The target is a DNA-binding transcriptional regulator of the ArsR family.

Target sequence: MLRYVLNESDVASVRFGISPLCELGLSLRAINDPARFPLQLPWLRRTEAARADLDLDVLGALIDERLWTPDFLNPRPSGPLTRLDDELAALRELSPAEFERDLVAVHGRVPDVFAGPPRVAIRRLVAALEQLWAATFEPYWPRMRAVLEADVVYRGRQIAQNGLATMLNGISATVDYEGGVVTVRLRDPNERVQAIDGLGLTLVPTMFTRRGSAPVGDGPPMIMYPARGQGALWEAESVANPAAVAAVLGETRASLLAALGDPASSTELGVRFGVTASAVNQHLRVLRDAGLLVSTRSGRSVLYLRSELGSALLESRSG

Starting minibinder: MSKELREKLKELEEEYLKLAKKSLEVVKEDMKEDGEEDEELQEQYVVVVRRIYFREKLIEVLS

Predicted structure:
Amino acid sequence: MLRYVLNESDVASVRFGISPLCELGLSLRAINDPARFPLQLPWLRRTEAARADLDLDVLGALIDERLWTPDFLNPRPSGPLTRLDDELAALRELSPAEFERDLVAVHGRVPDVFAGPPRVAIRRLVAALEQLWAATFEPYWPRMRAVLEADVVYRGRQIAQNGLATMLNGISATVDYEGGVVTVRLRDPNERVQAIDGLGLTLVPTMFTRRGSAPVGDGPPMIMYPARGQGALWEAESVANPAAVAAVLGETRASLLAALGDPASSTELGVRFGVTASAVNQHLRVLRDAGLLVSTRSGRSVLYLRSELGSALLESRSG
Amino acid sequence: MSKELREKLKELEEEYLKLAKKSLEVVKEDMKEDGEEDEELQEQYVVVVRRIYFREKLIEVLS
Repeated sequence: MLRYVLNESDVASVRFGISPLCELGLSLRAINDPARFPLQLPWLRRTEAARADLDLDVLGALIDERLWTPDFLNPRPSGPLTRLDDELAALRELSPAEFERDLVAVHGRVPDVFAGPPRVAIRRLVAALEQLWAATFEPYWPRMRAVLEADVVYRGRQIAQNGLATMLNGISATVDYEGGVVTVRLRDPNERVQAIDGLGLTLVPTMFTRRGSAPVGDGPPMIMYPARGQGALWEAESVANPAAVAAVLGETRASLLAALGDPASSTELGVRFGVTASAVNQHLRVLRDAGLLVSTRSGRSVLYLRSELGSALLESRSG
Repeated sequence: MSKELREKLKELEEEYLKLAKKSLEVVKEDMKEDGEEDEELQEQYVVVVRRIYFREKLIEVLS
């Protein structure tokens, strides 16, 4: 159990932030224990091939079996507009003492992959994080950030309507605020008390925690909490009619799915495949109802495009 | 679709289904600890149940 004790000036310095580096670091939780992050399973599936070439020795040393990560992965953002490049630049300047302290707080020792000169280890760490970002976050970050920003807006409205105390008591079932004390119920049996004493409290929404969480160690006060609305991010996969899914896939439908990497009408596909538009429409309707295509109306024509699920289905053939 | 591709896709979907079923048990355990009316856990429950159902139907088609 962790308690943050706020004096009157500390209450005025409770703020929200978004940290790309913190989100990246917390995503290691989902990579290491996928079943605990059900809302992120589509992300894990889509990024699996891209993750094959990562520096797994370094990344594995950034998390333990309790899903704890070192505090140097948890910068305290000043607002929602923090940039990854700035956070990585700060990480490159991490002192050897801070680097080792944060690793020891998680593992009880410095992992072997980080043996040797700390400056060399930190450069390898940053390179591994850059590779992880490019492989797993860069294609999706605008959508992820939109979810996190919407949560901050929602929480701001809650403060305006119901006050700070009500908002703090509403961010997670494991976070309580009463009498100037914010309590975070951690699974760690140890009890910790930290006076904030002018450092402020930073609240960070994330897609990679199940409950209110806090950094390991005694760094500046921070609570990472589950972002509202994250369940909708990958919903395209959940709109399929189950009965229509049972009718899907054969050679013709697989060929149509492959062709729809770019938008096309049934007329265009009919010409391409040497069949009538009516014959193609039967297949396209089944594929759409199965959630493998999306469509939009453009004048009198309907344009079809492969959905994320449809793309994932085709991508597995290269494995 | 070739037989090899269909079987590969079925294996991948079965793996995903296994993870989704494990996630359902984690969500149910959390609901016992944190309360069944927790809005975030209710959202997770609905999403996971829907994904299990979808994956089971897709595996049937790939069979």

Every structure and binding effect described here is computed, and none is measured.

## Round 1: L9K

We begin with L9K, which ranks about level with the starting design. In the binder's first helix, Leu9 has no consistent contact with the target. Lysine puts a positive charge near the target's Arg45, and the pose shifts at no clear cost. The starting design remains the current lead.

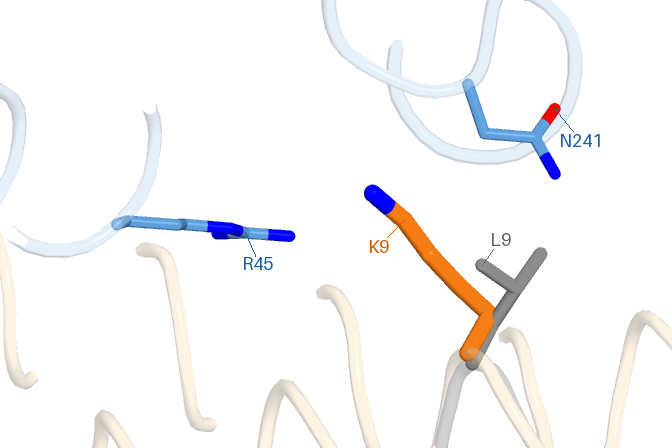
L9K near target Arg45 and Asn241, with the old binder overlaid on the new pose, the old side chain gray, the new one orange and target residues blue. Only one of the repeated predictions is pictured each time, with dashes for its possible hydrogen bonds; the text follows the consensus of the predictions, so the two can differ.

## Round 2: V48I and V61I

With V48I and V61I, both in the second helix, predicted affinity holds steady. Binder position 48 rests against the target's Pro38 either way, while position 61 trades a glancing contact with target Val248 for packing against Ala243. Elsewhere, the binder's Asp30 loses its salt bridge to target Arg211. We keep neither substitution.

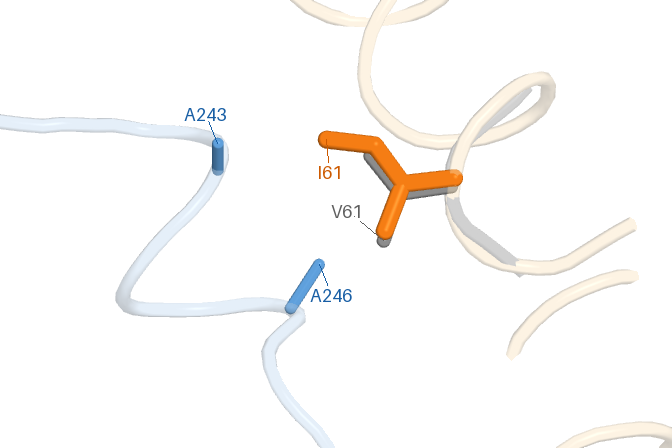
V61I beside target Ala243 and Ala246, with the old binder overlaid on the new pose.

## Round 3: S23L and E40D

Pair S23L with E40D, and the design ranks far lower. In the current lead, Ser23 hydrogen-bonds to the backbone of target Ala35 and nestles against Ala35 and Pro38, while binder Glu40 only grazes target Ala227 and Arg228. The variant cannot be placed reliably. Replacing a small hydroxyl-bearing side chain with leucine is a plausible cause, but we cannot separate the two substitutions. Both are dropped.

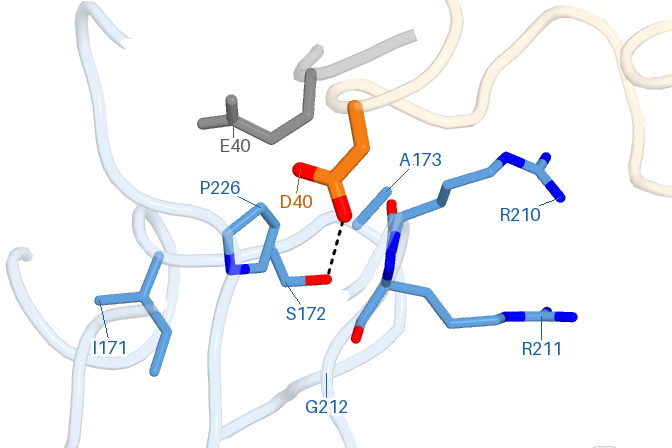
E40D with nearby target residues, including Ala173, Arg210, Arg211 and Pro226.

## Round 4: D30N and F54A

D30N and F54A leave the ranking essentially unchanged. The binder's Asp30 forms salt bridges with target Arg210 and Arg211; asparagine retains a hydrogen bond and packing with Arg210. Alanine at binder position 54 gives up contact with target Leu309. As the pose shifts, binder Glu33 gains a salt bridge to Arg210, which may compensate. The current lead stands.

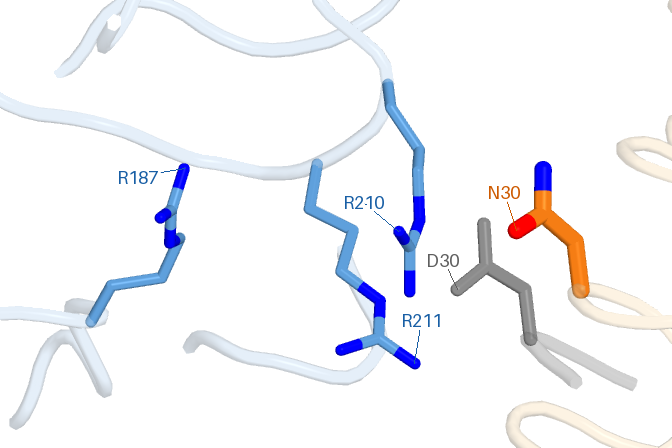
D30N beside target Arg187, Arg210 and Arg211.

## Round 5: E33W

Predicted affinity hardly moves with E33W. Binder position 33 exchanges a salt bridge to target Arg211 for tryptophan packing against target Arg187. The trade appears roughly even, and the glutamate stays.

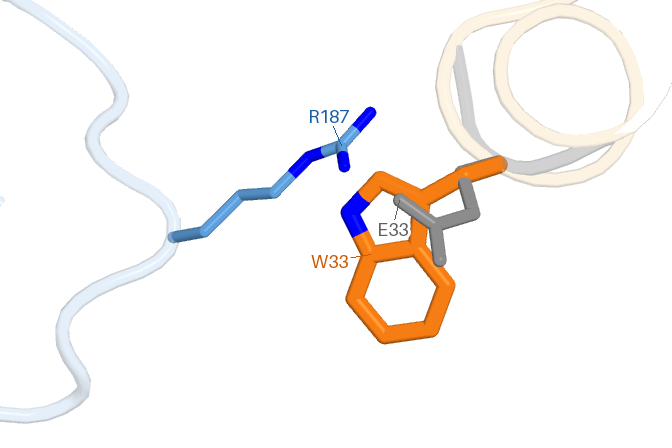
E33W beside target Arg187, with the old binder overlaid on the new pose.

## Round 6: L9K and E13K

Now L9K returns alongside E13K, and predicted affinity falls. The current lead's Glu13 forms a salt bridge with target Arg45, whereas this variant has no dependable pose to inspect. Since L9K alone is neutral, suspicion rests on the charge reversal at position 13, perhaps with both lysines repelling the arginine. Neither goes forward.

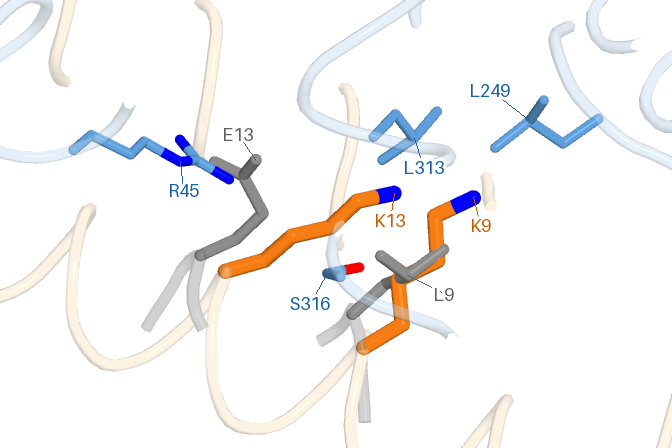
E13K and L9K overlaid on the earlier design's pose, near target Arg45, Leu249, Leu313 and Ser316.

## Round 7: E13Q and R50H

The combination of E13Q and R50H ranks about the same as the current lead. Binder Gln13 loses the bridge to target Arg45 and merely brushes Leu313, while binder position 50 has no regular partner before or after. So the bridge looks dispensable, suggesting that added positive charge is the trouble in round 6. We retain neither substitution.

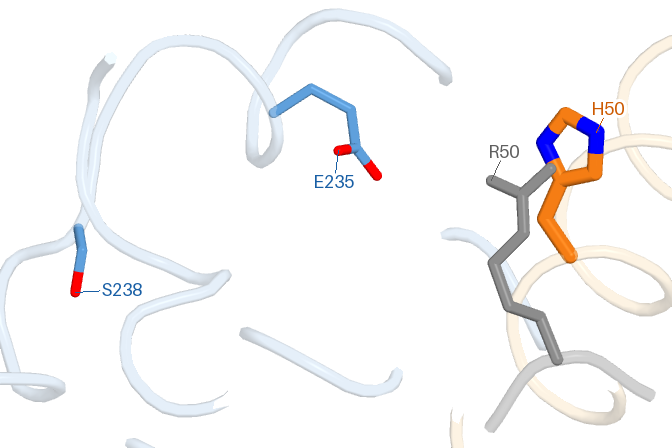
R50H with target Glu235 and Ser238.

## Round 8: D34Y and R55A

With D34Y and R55A, predicted affinity rises. The binder's Asp34 bridges to target Arg211; tyrosine instead lies against Arg211 and Thr174, both in target loops. Meanwhile, alanine at binder position 55 removes a positive charge near target Arg45.

The pose shifts, and binder Asp30 and Glu33 also lose their bridges to Arg211. Notice that a design can shed salt bridges and still rank higher. Aromatic packing, relief of repulsion or both could explain it. This variant becomes the current lead.

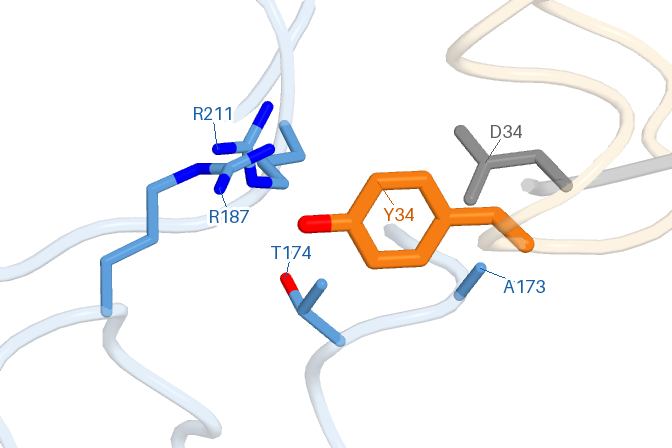
D34Y among target Ala173, Thr174, Arg187 and Arg211.

## Round 9: E40F

Next comes E40F, which ranks far higher. Glu40, in the binder's second helix, only skims target Ala227, Arg228 and Gln230. Phenylalanine settles among target Leu39, Arg210, Pro226 and Gln230. Leucine, proline and the carbon stems of the polar side chains offer a surface that probably suits a ring much better than a carboxylate.

In the adjusted pose, binder Asp30 regains its bridge to target Arg211, and binder Tyr34 and Glu43 reach target Ala173 and Gly229, respectively. Phe40 joins the current lead.

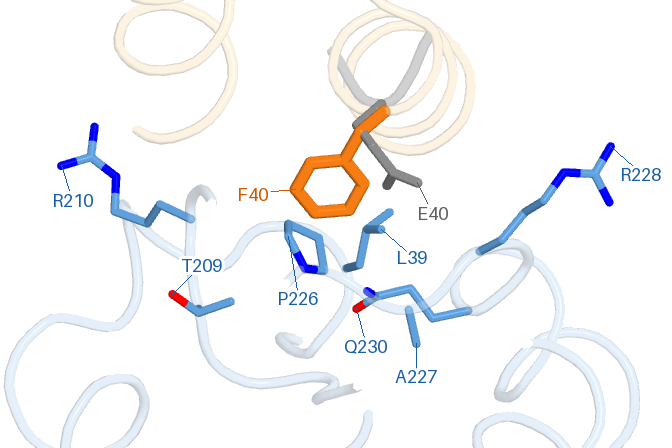
E40F among target residues including Leu39, Arg210, Pro226 and Gln230.

## Round 10: L58T

L58T makes no appreciable difference to predicted affinity. Late in the binder's second helix, Leu58 has only faint contact with target Leu313 and Ser316, and threonine has no lasting contact. There seems little to lose here, and we keep the leucine.

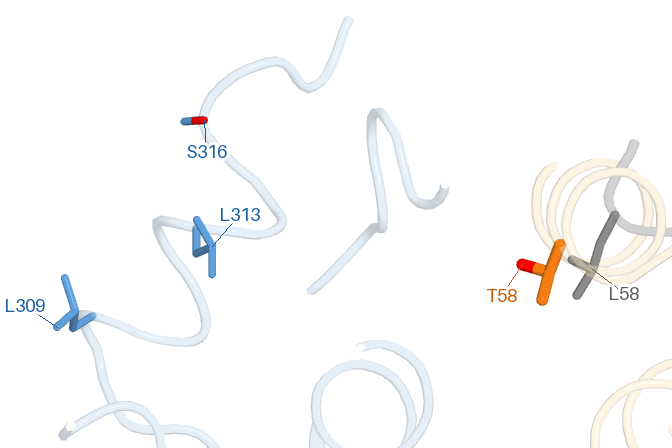
L58T with target Leu309, Leu313 and Ser316.

## Round 11: Y16A and A20S

Together, Y16A and A20S rank about level with the current lead. The binder's Tyr16 leans against target Leu41 and Arg45, while alanine scarcely reaches Arg45. Binder position 20 just grazes Leu41 in both forms. A new contact between binder Val47 and target Glu235 may offset the missing ring, though that is uncertain. The current lead is unchanged.

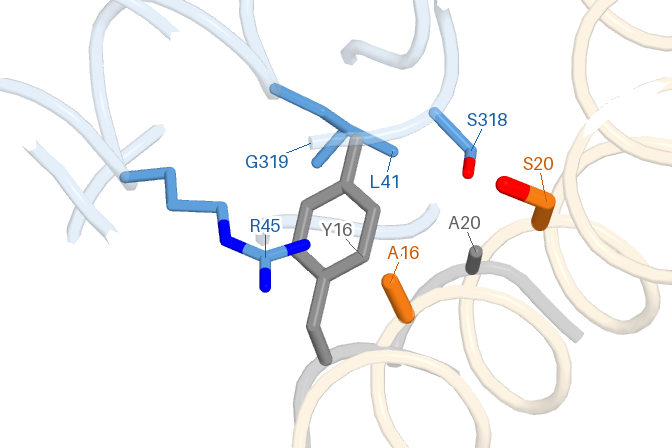
Y16A and A20S near target Leu41, Arg45, Ser318 and Gly319.

## Round 12: Y16F

For Y16F, predicted affinity stays about where it is. The binder's new phenylalanine preserves the packing against target Leu41 and Arg45, so the hydroxyl apparently adds little. We continue with tyrosine.

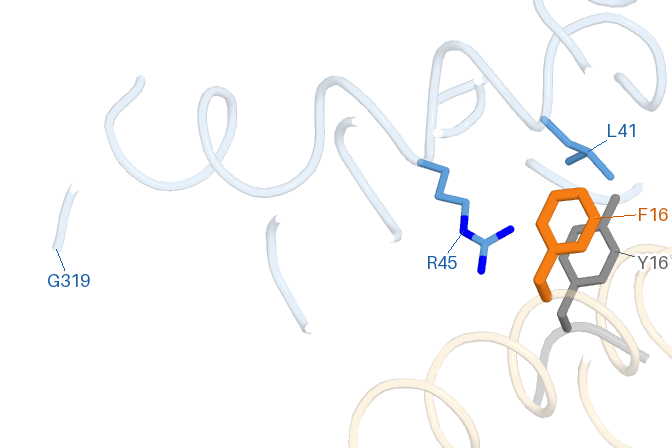
Y16F beside target Leu41, Arg45 and Gly319.

## Round 13: A20L and V26I

Introduce A20L and V26I, and the design ranks higher. Binder Leu20 sits against target Leu41, which alanine hardly reaches. Binder Ile26 keeps valine's contact with target Arg36 and adds Ala35. The larger hydrophobic side chains probably improve the fit of the first helix along this helical part of the target, although we cannot credit either alone. Both enter the current lead.

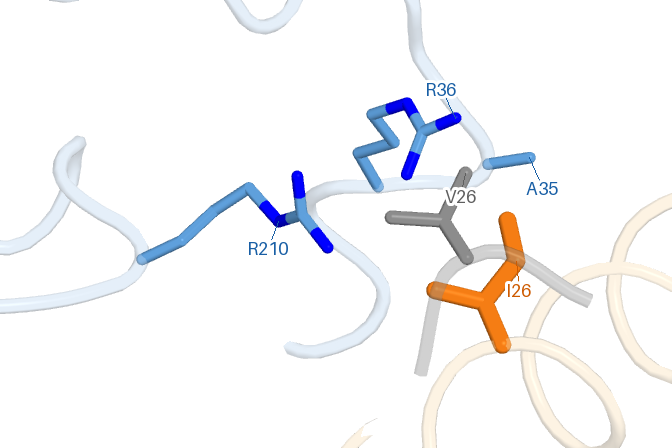
V26I with target Ala35, Arg36 and Arg210.

## Round 14: V27F

With V27F, predicted affinity falls sharply. The binder's Val27 lightly touches target Pro38; phenylalanine finds no stable partner on the target, and the pose moves. These contacts don't explain so large a loss, though the ring may be too bulky for the original arrangement. Valine stays.

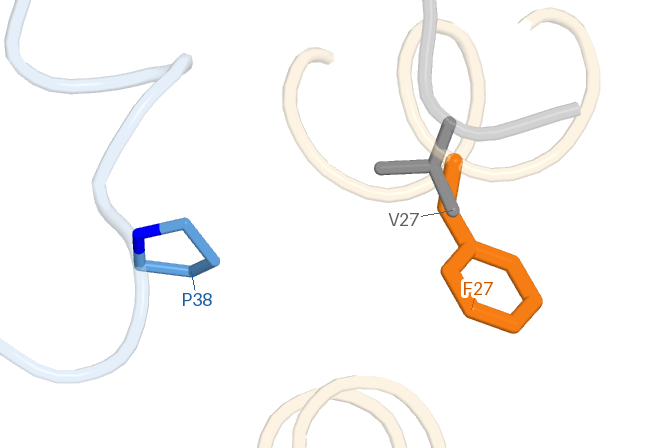
V27F near target Pro38.

## Round 15: Y34E

Y34E ranks lower than the current lead. Binder Tyr34 contacts target Ala173, Thr174 and Arg211 and hydrogen-bonds to that arginine, while glutamate offers just a salt bridge to it. This single substitution suggests that broad packing with a hydrogen bond is worth more here than charge pairing. We keep tyrosine.

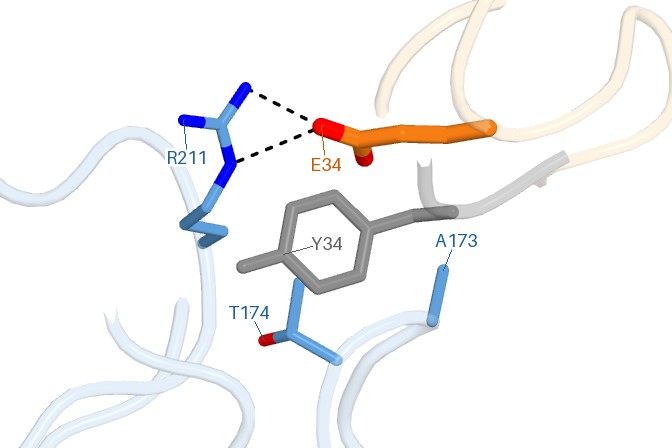
Y34E beside target Ala173, Thr174 and Arg211.

## Round 16: D30P

D30P brings a steep fall in predicted affinity. Proline forfeits binder Asp30's salt bridges to target Arg210 and Arg211, and in the shifted pose binder Tyr34 loses its hold on target Thr174 and Arg211. Asparagine is tolerated in round 4, albeit in a different background, so lost charge may be only part of the cause. Proline lacks a backbone amide hydrogen and probably distorts the first helix. The aspartate remains.

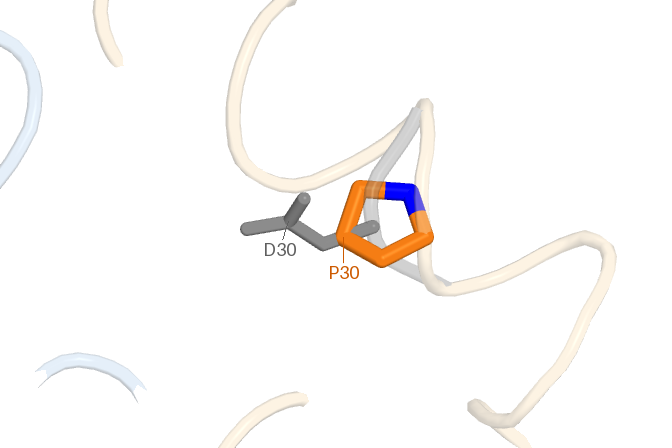
D30P, with the old binder overlaid on the new pose and no target residue close enough to draw.

## What the predictions favor

The best design overall comes from round 13. It carries A20L, V26I, D34Y, E40F and R55A, ranks far higher than the start and has a confidently predicted interface.

Final sequence: MSKELREKLKELEEEYLKLLKKSLEIVKEDMKEYGEEDEFLQEQYVVVVRRIYFAEKLIEVLS

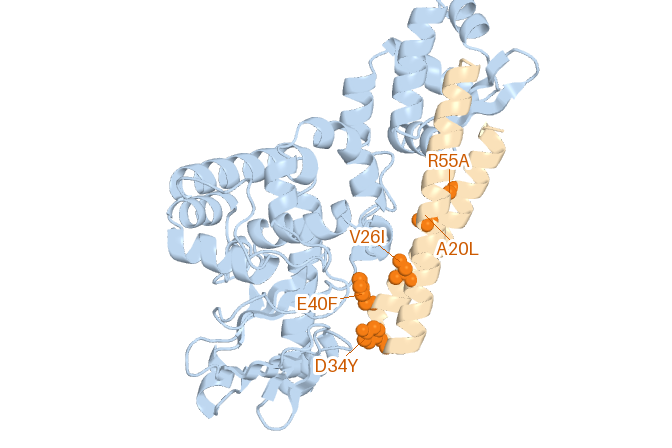
The whole final complex, with the target pale blue, the binder pale orange and side chains that differ from the start as orange spheres.

So what does this target want? The predictions favor aromatic side chains against its loops: phenylalanine at binder position 40, among target Leu39, Arg210, Pro226 and Gln230, and tyrosine at 34, against target Ala173, Thr174 and Arg211. Nearby, position 30 suits a polar partner for the arginines, such as aspartate.

Along the target's Ala35 to Leu41 stretch, they favor binder Leu20 and Ile26, tested as a pair, and probably a small hydrogen-bonding residue like Ser23. In the final model, binder Glu43 and Arg51 also hydrogen-bond to the target's backbone, Glu39 pairs with target Arg228, and Arg50 and Arg51 pair with target Glu235, though no round isolates these contacts. Binder positions 16, 33 and 58 tolerate the substitutions tried.

The predictions argue against proline at 30, a bulky ring at 27, an acid in place of either aromatic at 34 or 40 and, more tentatively, a buildup of positive charge facing the target's Arg45.